# Tuning a minibinder against a MobB domain

The target is a molybdopterin-guanine dinucleotide biosynthesis protein B (MobB) domain-containing protein from an unclassified Caldivirga.

Target sequence: MITIAFIGFRKSGKTTLIRELLHVVKGRVAVIKRIHDYGQEFDVRGKDTWVFSREGAEAVVGLAPDKTHILVNTPIELNRIINLISELAKPGYLIMEGFNEEVRDREDVIKVILPRSIGEVGELTKGIKPPFIIYCGFCGCRLDGCVNSISELINSVLSYAAING

Starting binder, 89 residues: MKYKIRASALRAAAKGDEESRKRFIDALKRIADRIVERYDSPEEKEALAAIFKNYIYFFEESFKNGKLTAEALAEFLRRRFGVELVDDD

Structure prediction before any mutation:
Amino acid sequence: MITIAFIGFRKSGKTTLIRELLHVVKGRVAVIKRIHDYGQEFDVRGKDTWVFSREGAEAVVGLAPDKTHILVNTPIELNRIINLISELAKPGYLIMEGFNEEVRDREDVIKVILPRSIGEVGELTKGIKPPFIIYCGFCGCRLDGCVNSISELINSVLSYAAING
Amino acid sequence: MKYKIRASALRAAAKGDEESRKRFIDALKRIADRIVERYDSPEEKEALAAIFKNYIYFFEESFKNGKLTAEALAEFLRRRFGVELVDDD
Repeated sequence: MITIAFIGFRKSGKTTLIRELLHVVKGRVAVIKRIHDYGQEFDVRGKDTWVFSREGAEAVVGLAPDKTHILVNTPIELNRIINLISELAKPGYLIMEGFNEEVRDREDVIKVILPRSIGEVGELTKGIKPPFIIYCGFCGCRLDGCVNSISELINSVLSYAAING
Repeated sequence: MKYKIRASALRAAAKGDEESRKRFIDALKRIADRIVERYDSPEEKEALAAIFKNYIYFFEESFKNGKLTAEALAEFLRRRFGVELVDDD
């Protein structure tokens, strides 16, 4: 399983780049997104699953012929969620949007860093342990060693995955 | 401008003796320093330093674990460092 974390400030293009990656990578992909705000609603108001959750069920599972819906109203530790997703979906790729502090020291996570300008690269890479990739395709930073396209990004990810496997 | 490294130096480092790996890594560090010197901006220099630290990590780990061929390392080197591998003469 190749684990990739996308790191950058708001409006750096993380979600856009993840969408582009999802269109072109082959195999099974799982995505985990960091949500900072409390009280986010992730289900559809009025559905039975929403009602059960609102009435106090700590966990609600919808088993449909084509998919499984899981809602858990208690926060679960990140490594436990990674292990669960690995078992449930058996992904070749795990994509994480955010989790800067949780991944900064992990050599088993490829950090993809999206600066909005050249000045952010120093700040965003400070204290981050390799491997990482600086994606400059949105910011227009003309610096040696930046990755500027989805094709270059995939090639770099595969190179780092090959040495950590 | 392209920097040059002997193809035999990469092959020697990839075979795994500690001295050859150290010499190759030191050569990459010297090239990185020269590239950084071409920039005036402290922000650009800091960004380049981070990028090259990451590339040095790639080669160090590759030589240590031996999972990549010399050809794969040469391709990464050419693409990311802007370095030309030259035959011995």

The target's site spans a helix carrying Ile118 to Thr125, strand residues Phe132 and Ile134 with nearby prolines, a loop around Leu143 to Gly145, and a helix carrying Tyr160 and Ile163. The binder meets it mainly with helix 3.

All structures and outcomes here are computed, and no binding has been measured. Each variant is built on, and compared with, the best design so far, called the working design. Replacements are always in the binder.

## Glu46 to Ala, Phe58 to Ser

On helix 3, Glu46 rests against target Gly122, and Phe58 against target Ser159, Tyr160 and Ile163. What happens when both shrink?

Result: The variant underperforms in silico and is dropped. Both new residues only graze the target, and helix 4 loses contacts. Removing a ring from a hydrophobic patch is the likelier cost, though neither replacement is tested alone.

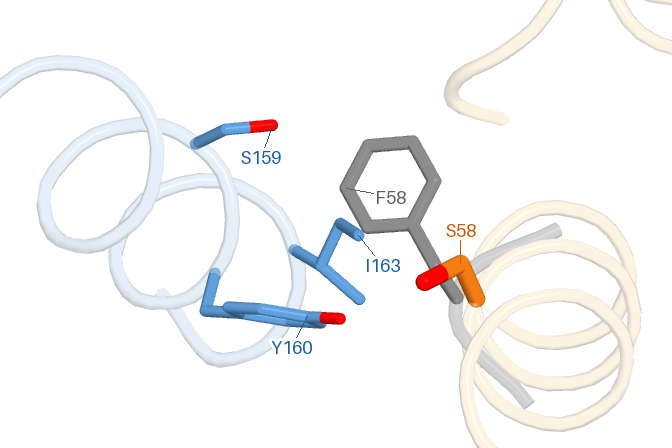
Phe58 to Ser beside target Ser159, Tyr160 and Ile163, with the old side chain gray, the new one orange and target residues blue. Throughout, dashed lines are the polar contacts of just the one model drawn; the text counts only contacts that most of the models share.

## Leu48 to Met, Leu68 to Asn

Leu48 on helix 3 touches target Leu143 and Asp144, while loop residue Leu68 touches target Ile163. How do a flexible side chain and a polar one compare?

Result: Performance is about level, so the starting design stays. Met48 keeps both partners, Asn68 only brushes Ile163, and binder Arg38 loses its salt bridge. These contacts seem to allow some slack.

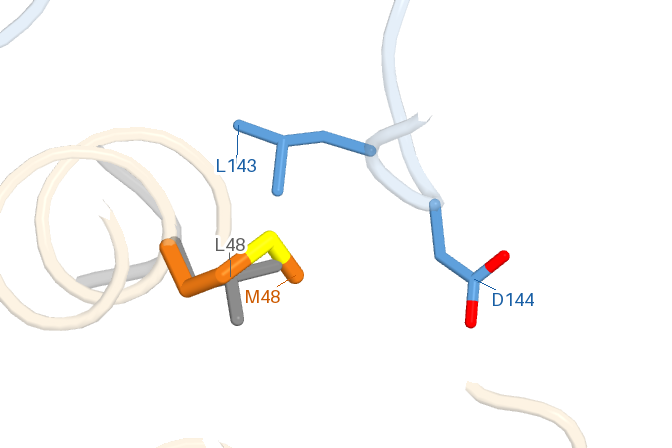
Leu48 to Met beside target Leu143 and Asp144.

## Ala50 to Ile

Ala50 on helix 3 faces target Thr125 and Phe132. Is there room for more?

Result: This variant outperforms in silico and becomes the working design. Ile50 keeps both partners and reaches target Val121, probably filling hydrophobic space that a methyl group leaves open. The gain comes despite lost contacts at binder Glu46 and Arg80.

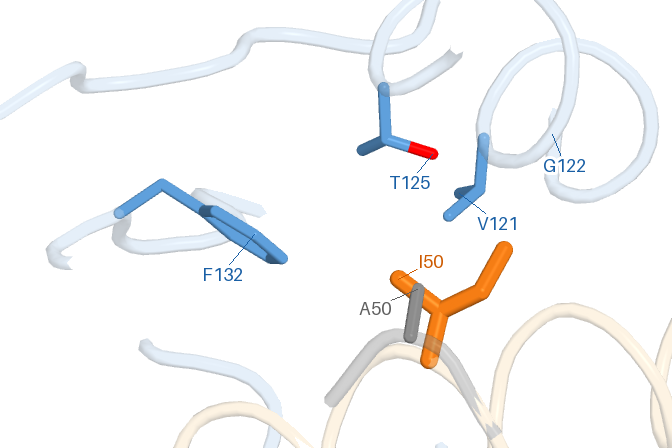
Ala50 to Ile among target Val121, Gly122, Thr125 and Phe132.

## Ala7 to Leu, Leu48 to Val

Ala7 on helix 1 has no lasting target contact; Leu48 lies against target Leu143 and Asp144. What follows from enlarging one and shortening the other?

Result: The pair outperforms in silico, and both are carried forward. Leu7 stays off the interface. Val48 touches only Leu143, but binder Tyr39, Ile51 and Phe52 gain packing along that target loop. Valine may let the loop settle closer, although Leu7 could contribute indirectly.

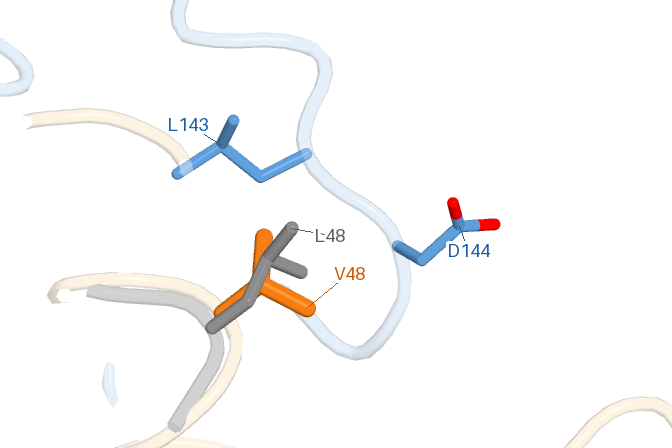
Leu48 to Val beside target Leu143 and Asp144.

## Ser62 to Ala

Ser62 on helix 3 just grazes target Ile163. Does its hydroxyl matter?

Result: Little changes, and the working design stands. Ala62 is equally peripheral, and a new hydrogen bond from binder Lys67 to the backbone of target Asn164 brings no evident benefit.

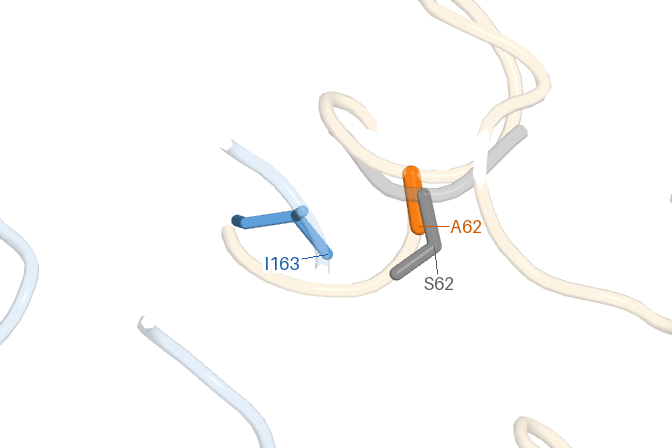
Ser62 to Ala near target Ile163.

## Glu43 to Thr, Ala47 to Ser

Early in helix 3, Glu43 meets target Gly119 and Ala47 meets target Val121. What do two hydroxyl groups do here?

Result: The variant holds even and is not kept. Thr43 shifts to target Ile118, while Ser47 bonds to that residue's backbone and retains Val121. The new bond may only repay the cost of taking a hydroxyl out of water.

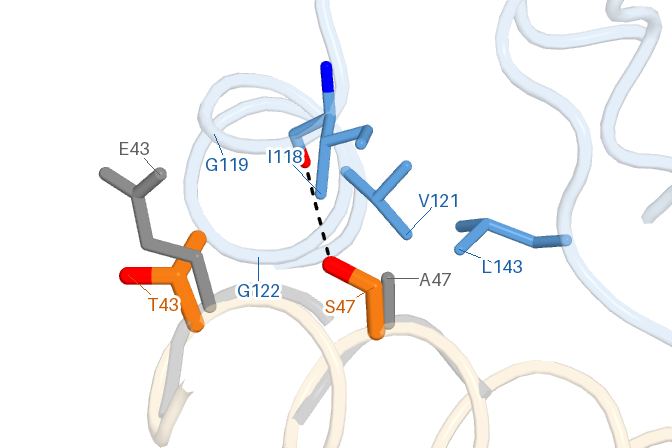
Glu43 to Thr and Ala47 to Ser near target Ile118, Gly119 and Val121.

## Arg38 to His, Arg79 to Asn

Arg38 on helix 2 forms a salt bridge with target Asp144, and Arg79 on helix 4 skims target Asn155. How much do these arginines count?

Result: The two designs are comparable, and the arginines stay. Neither new residue holds a target contact, suggesting that the salt bridge adds little, as is common where water competes.

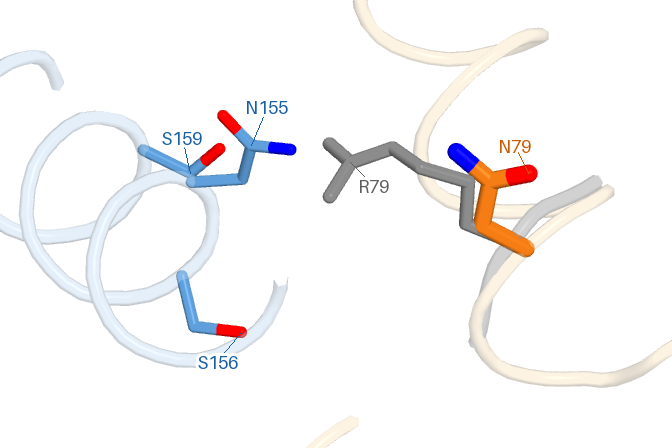
Arg79 to Asn near target Asn155, Ser156 and Ser159.

## Glu43 to Asp, Tyr57 to Leu

Glu43 touches target Gly119, and Tyr57, further along helix 3, covers target Pro130 and Pro131. What comes of trimming both?

Result: No clear difference emerges, so neither is adopted. Asp43 makes only glancing contact, and Leu57 keeps just Pro130. Binder Phe58 picks up Pro131, perhaps compensating.

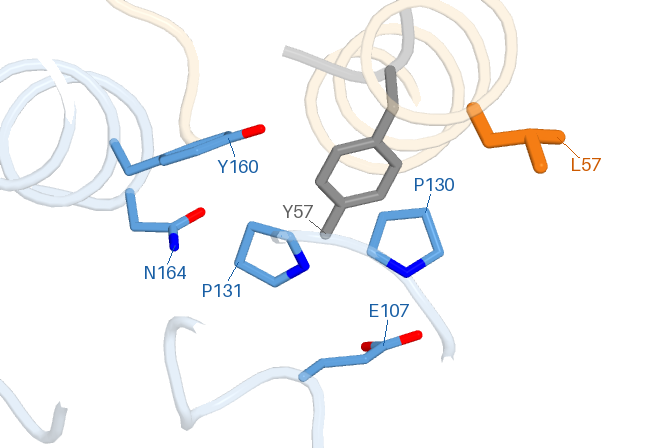
Tyr57 to Leu near target Pro130, Pro131 and Tyr160.

## Asn54 to Tyr, Tyr55 to Gln

Midway along helix 3, Asn54 hydrogen-bonds to target Tyr160 and the backbone of target Phe132. Tyr55 lies against target Gly145 and bonds to its backbone. Can the ring and amide trade places?

Result: The variant underperforms in silico and is set aside. Tyr54 packs against target Pro130 and Phe132 without those bonds, and Gln55 loses Gly145. Either loss could be responsible.

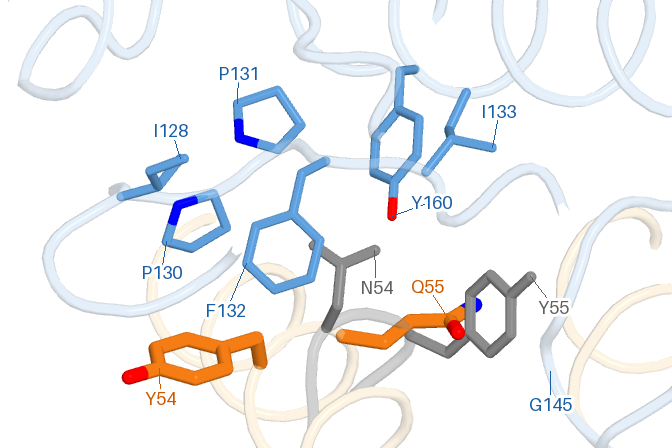
Asn54 to Tyr and Tyr55 to Gln near target Pro130, Phe132, Gly145 and Tyr160.

## Tyr55 to Asn, Asp89 to Ile

Tyr55 engages target Gly145, whereas the terminal Asp89 has no steady partner on the target. How do a short amide and a hydrophobic tail fare?

Result: They underperform in silico, leaving the working design unchanged. Asn55 seems too short to bond to Gly145, and binder Arg38 loses its salt bridge. Ile89 remains off the interface, so position 55 is the likelier cause.

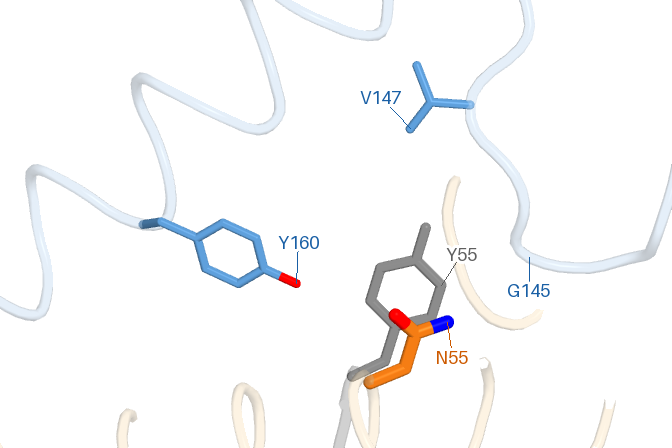
Tyr55 to Asn near target Gly145, Val147 and Tyr160.

## Arg38 to Lys, Arg79 to Gln

Arg38 pairs with target Asp144, and Arg79 lightly touches target Asn155. What if only the first keeps its charge?

Result: It is roughly a tie, and nothing is carried forward. Lys38 preserves the salt bridge and Gln79 the light touch. Both positions appear tolerant.

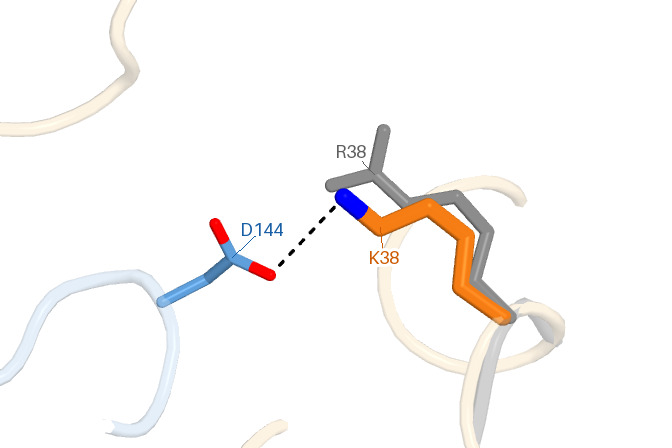
Arg38 to Lys beside target Asp144.

## Glu46 to Ser, Asn65 to Gln

Glu46 now only brushes target Gly122. Asn65, at the end of helix 3, packs against target Ile163 and bonds to its backbone. Does side-chain length matter here?

Result: The variant matches the working design without displacing it. Ser46 loses contact and Gln65 loses the hydrogen bond, so these edge interactions probably contribute little.

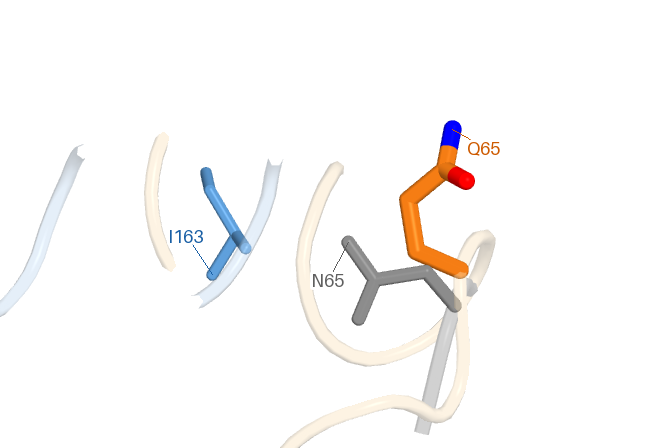
Asn65 to Gln beside target Ile163.

## Glu43 to Leu, Tyr57 to Leu

Glu43 sits against target Gly119, and Tyr57 against target Pro130 and Pro131. What do two leucines offer?

Result: Performance is again similar, and both are left behind. Leu43 keeps Gly119, Leu57 keeps Pro130, and binder Phe58 again reaches Pro131. Position 43 apparently needs no charge.

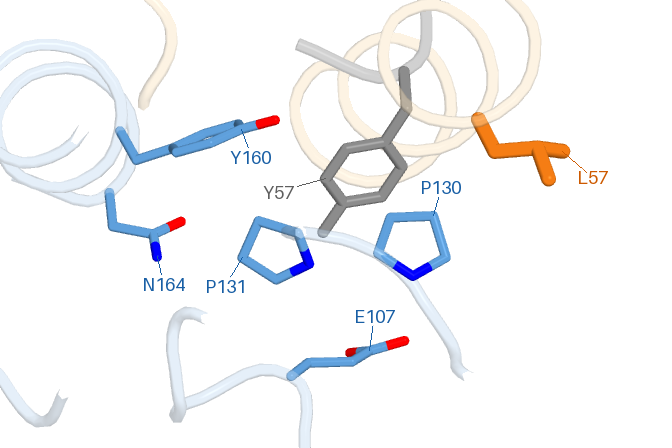
Tyr57 to Leu near target Pro130, Pro131 and Tyr160.

## Glu43 to Asp, Asn54 to Gly

Glu43 contacts target Gly119, while Asn54 bonds to target Phe132 and Tyr160. What happens when one side chain shortens and the other disappears?

Result: The variant outperforms in silico and becomes the working design. Asp43 retains Gly119. Gly54 bonds to Tyr160 through its own backbone, and binder Tyr57 now packs against that ring. Glycine usually destabilizes helices, but here it may permit a closer approach. Asp43 brought no gain in its earlier pairing, which points toward Gly54 without isolating it.

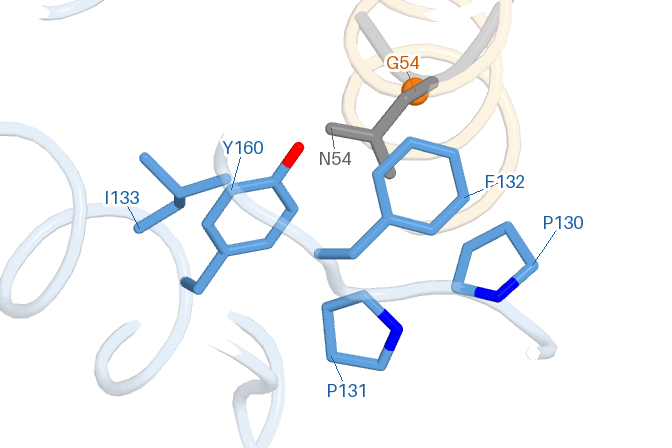
Asn54 to Gly near target Pro131, Phe132 and Tyr160.

## Tyr55 to Ser

Tyr55 still packs against and bonds to target Gly145. Can a smaller hydroxyl-bearing residue stand in?

Result: Serine underperforms in silico, so Tyr55 stays. Ser55 loses Gly145, binder Ile51 loses target Leu143, and Gly54's bond disappears. Tyrosine probably supplies both the reach and the flat surface that suit an exposed glycine backbone.

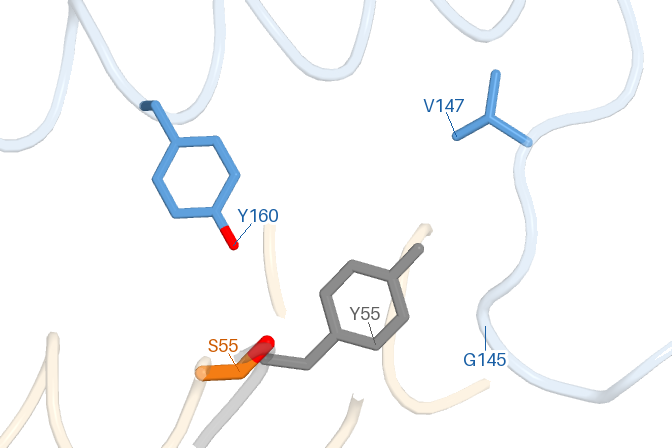
Tyr55 to Ser near target Gly145, Val147 and Tyr160.

## Lys53 to Glu

Lys53 on helix 3 has no persistent target contact. Does reversing its charge register?

Result: The outcome is essentially unchanged, and Lys53 stays. Glu53 also lacks a partner, which likely explains the indifference.

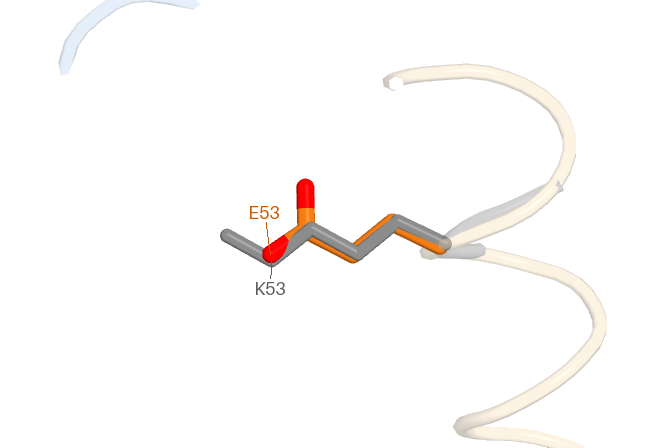
Lys53 to Glu, with no target residue close enough to draw.

## Lys53 to Glu, Tyr55 to Ser

Lys53 is clear of the target, and Tyr55 holds target Gly145. How do these replacements combine?

Result: This variant underperforms in silico by a wide margin and is dropped. Ser55 again loses Gly145, and binder Tyr39, Glu44 and Ile51 shed packing contacts. Glu53 still touches nothing, and the contacts do not clearly explain why the pair fares worse than Ser55 alone.

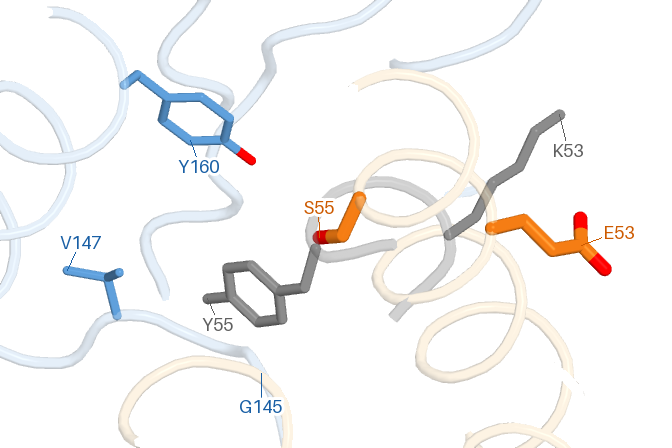
Lys53 to Glu and Tyr55 to Ser, with target Gly145, Val147 and Tyr160.

## The resulting design

The best design carries Leu7, Asp43, Val48, Ile50 and Gly54. It far outperforms the starting binder in silico, with a confidently predicted interface.

Final sequence: MKYKIRLSALRAAAKGDEESRKRFIDALKRIADRIVERYDSPDEKEAVAIIFKGYIYFFEESFKNGKLTAEALAEFLRRRFGVELVDDD

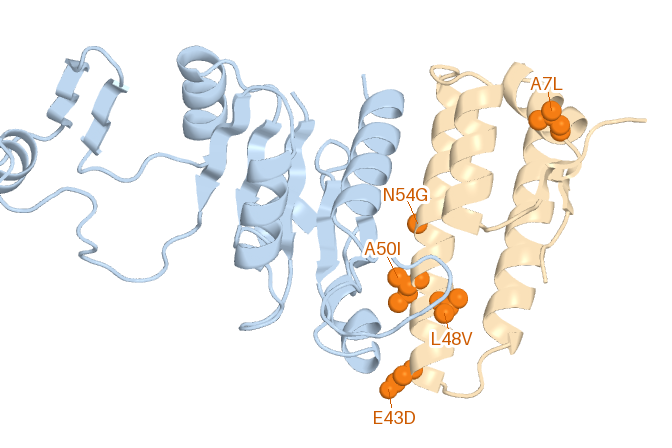
The final complex, with the target pale blue, the binder pale orange and side chains that differ from the start as orange spheres.

## What this target wants

The predictions favor a binder whose helix 3 carries the interface. Position 50 prefers isoleucine to alanine against target Val121, Thr125 and Phe132. Tyr55 supplies a ring and a hydrogen bond at target Gly145, and Ile51, never varied, packs alongside.

With less certainty, because they changed in pairs, the predictions favor a compact hydrophobic residue at 48 beside target Leu143, glycine at 54 beside target Tyr160, and phenylalanine at 58 over target Tyr160 and Ile163.

Binder positions 38, 43, 53, 62, 65 and 79 appear tolerant, and peripheral polar contacts offer little predicted gain. Above all, the models argue against shorter polar residues at 55, especially serine combined with Glu53, and they caution against serine at 58.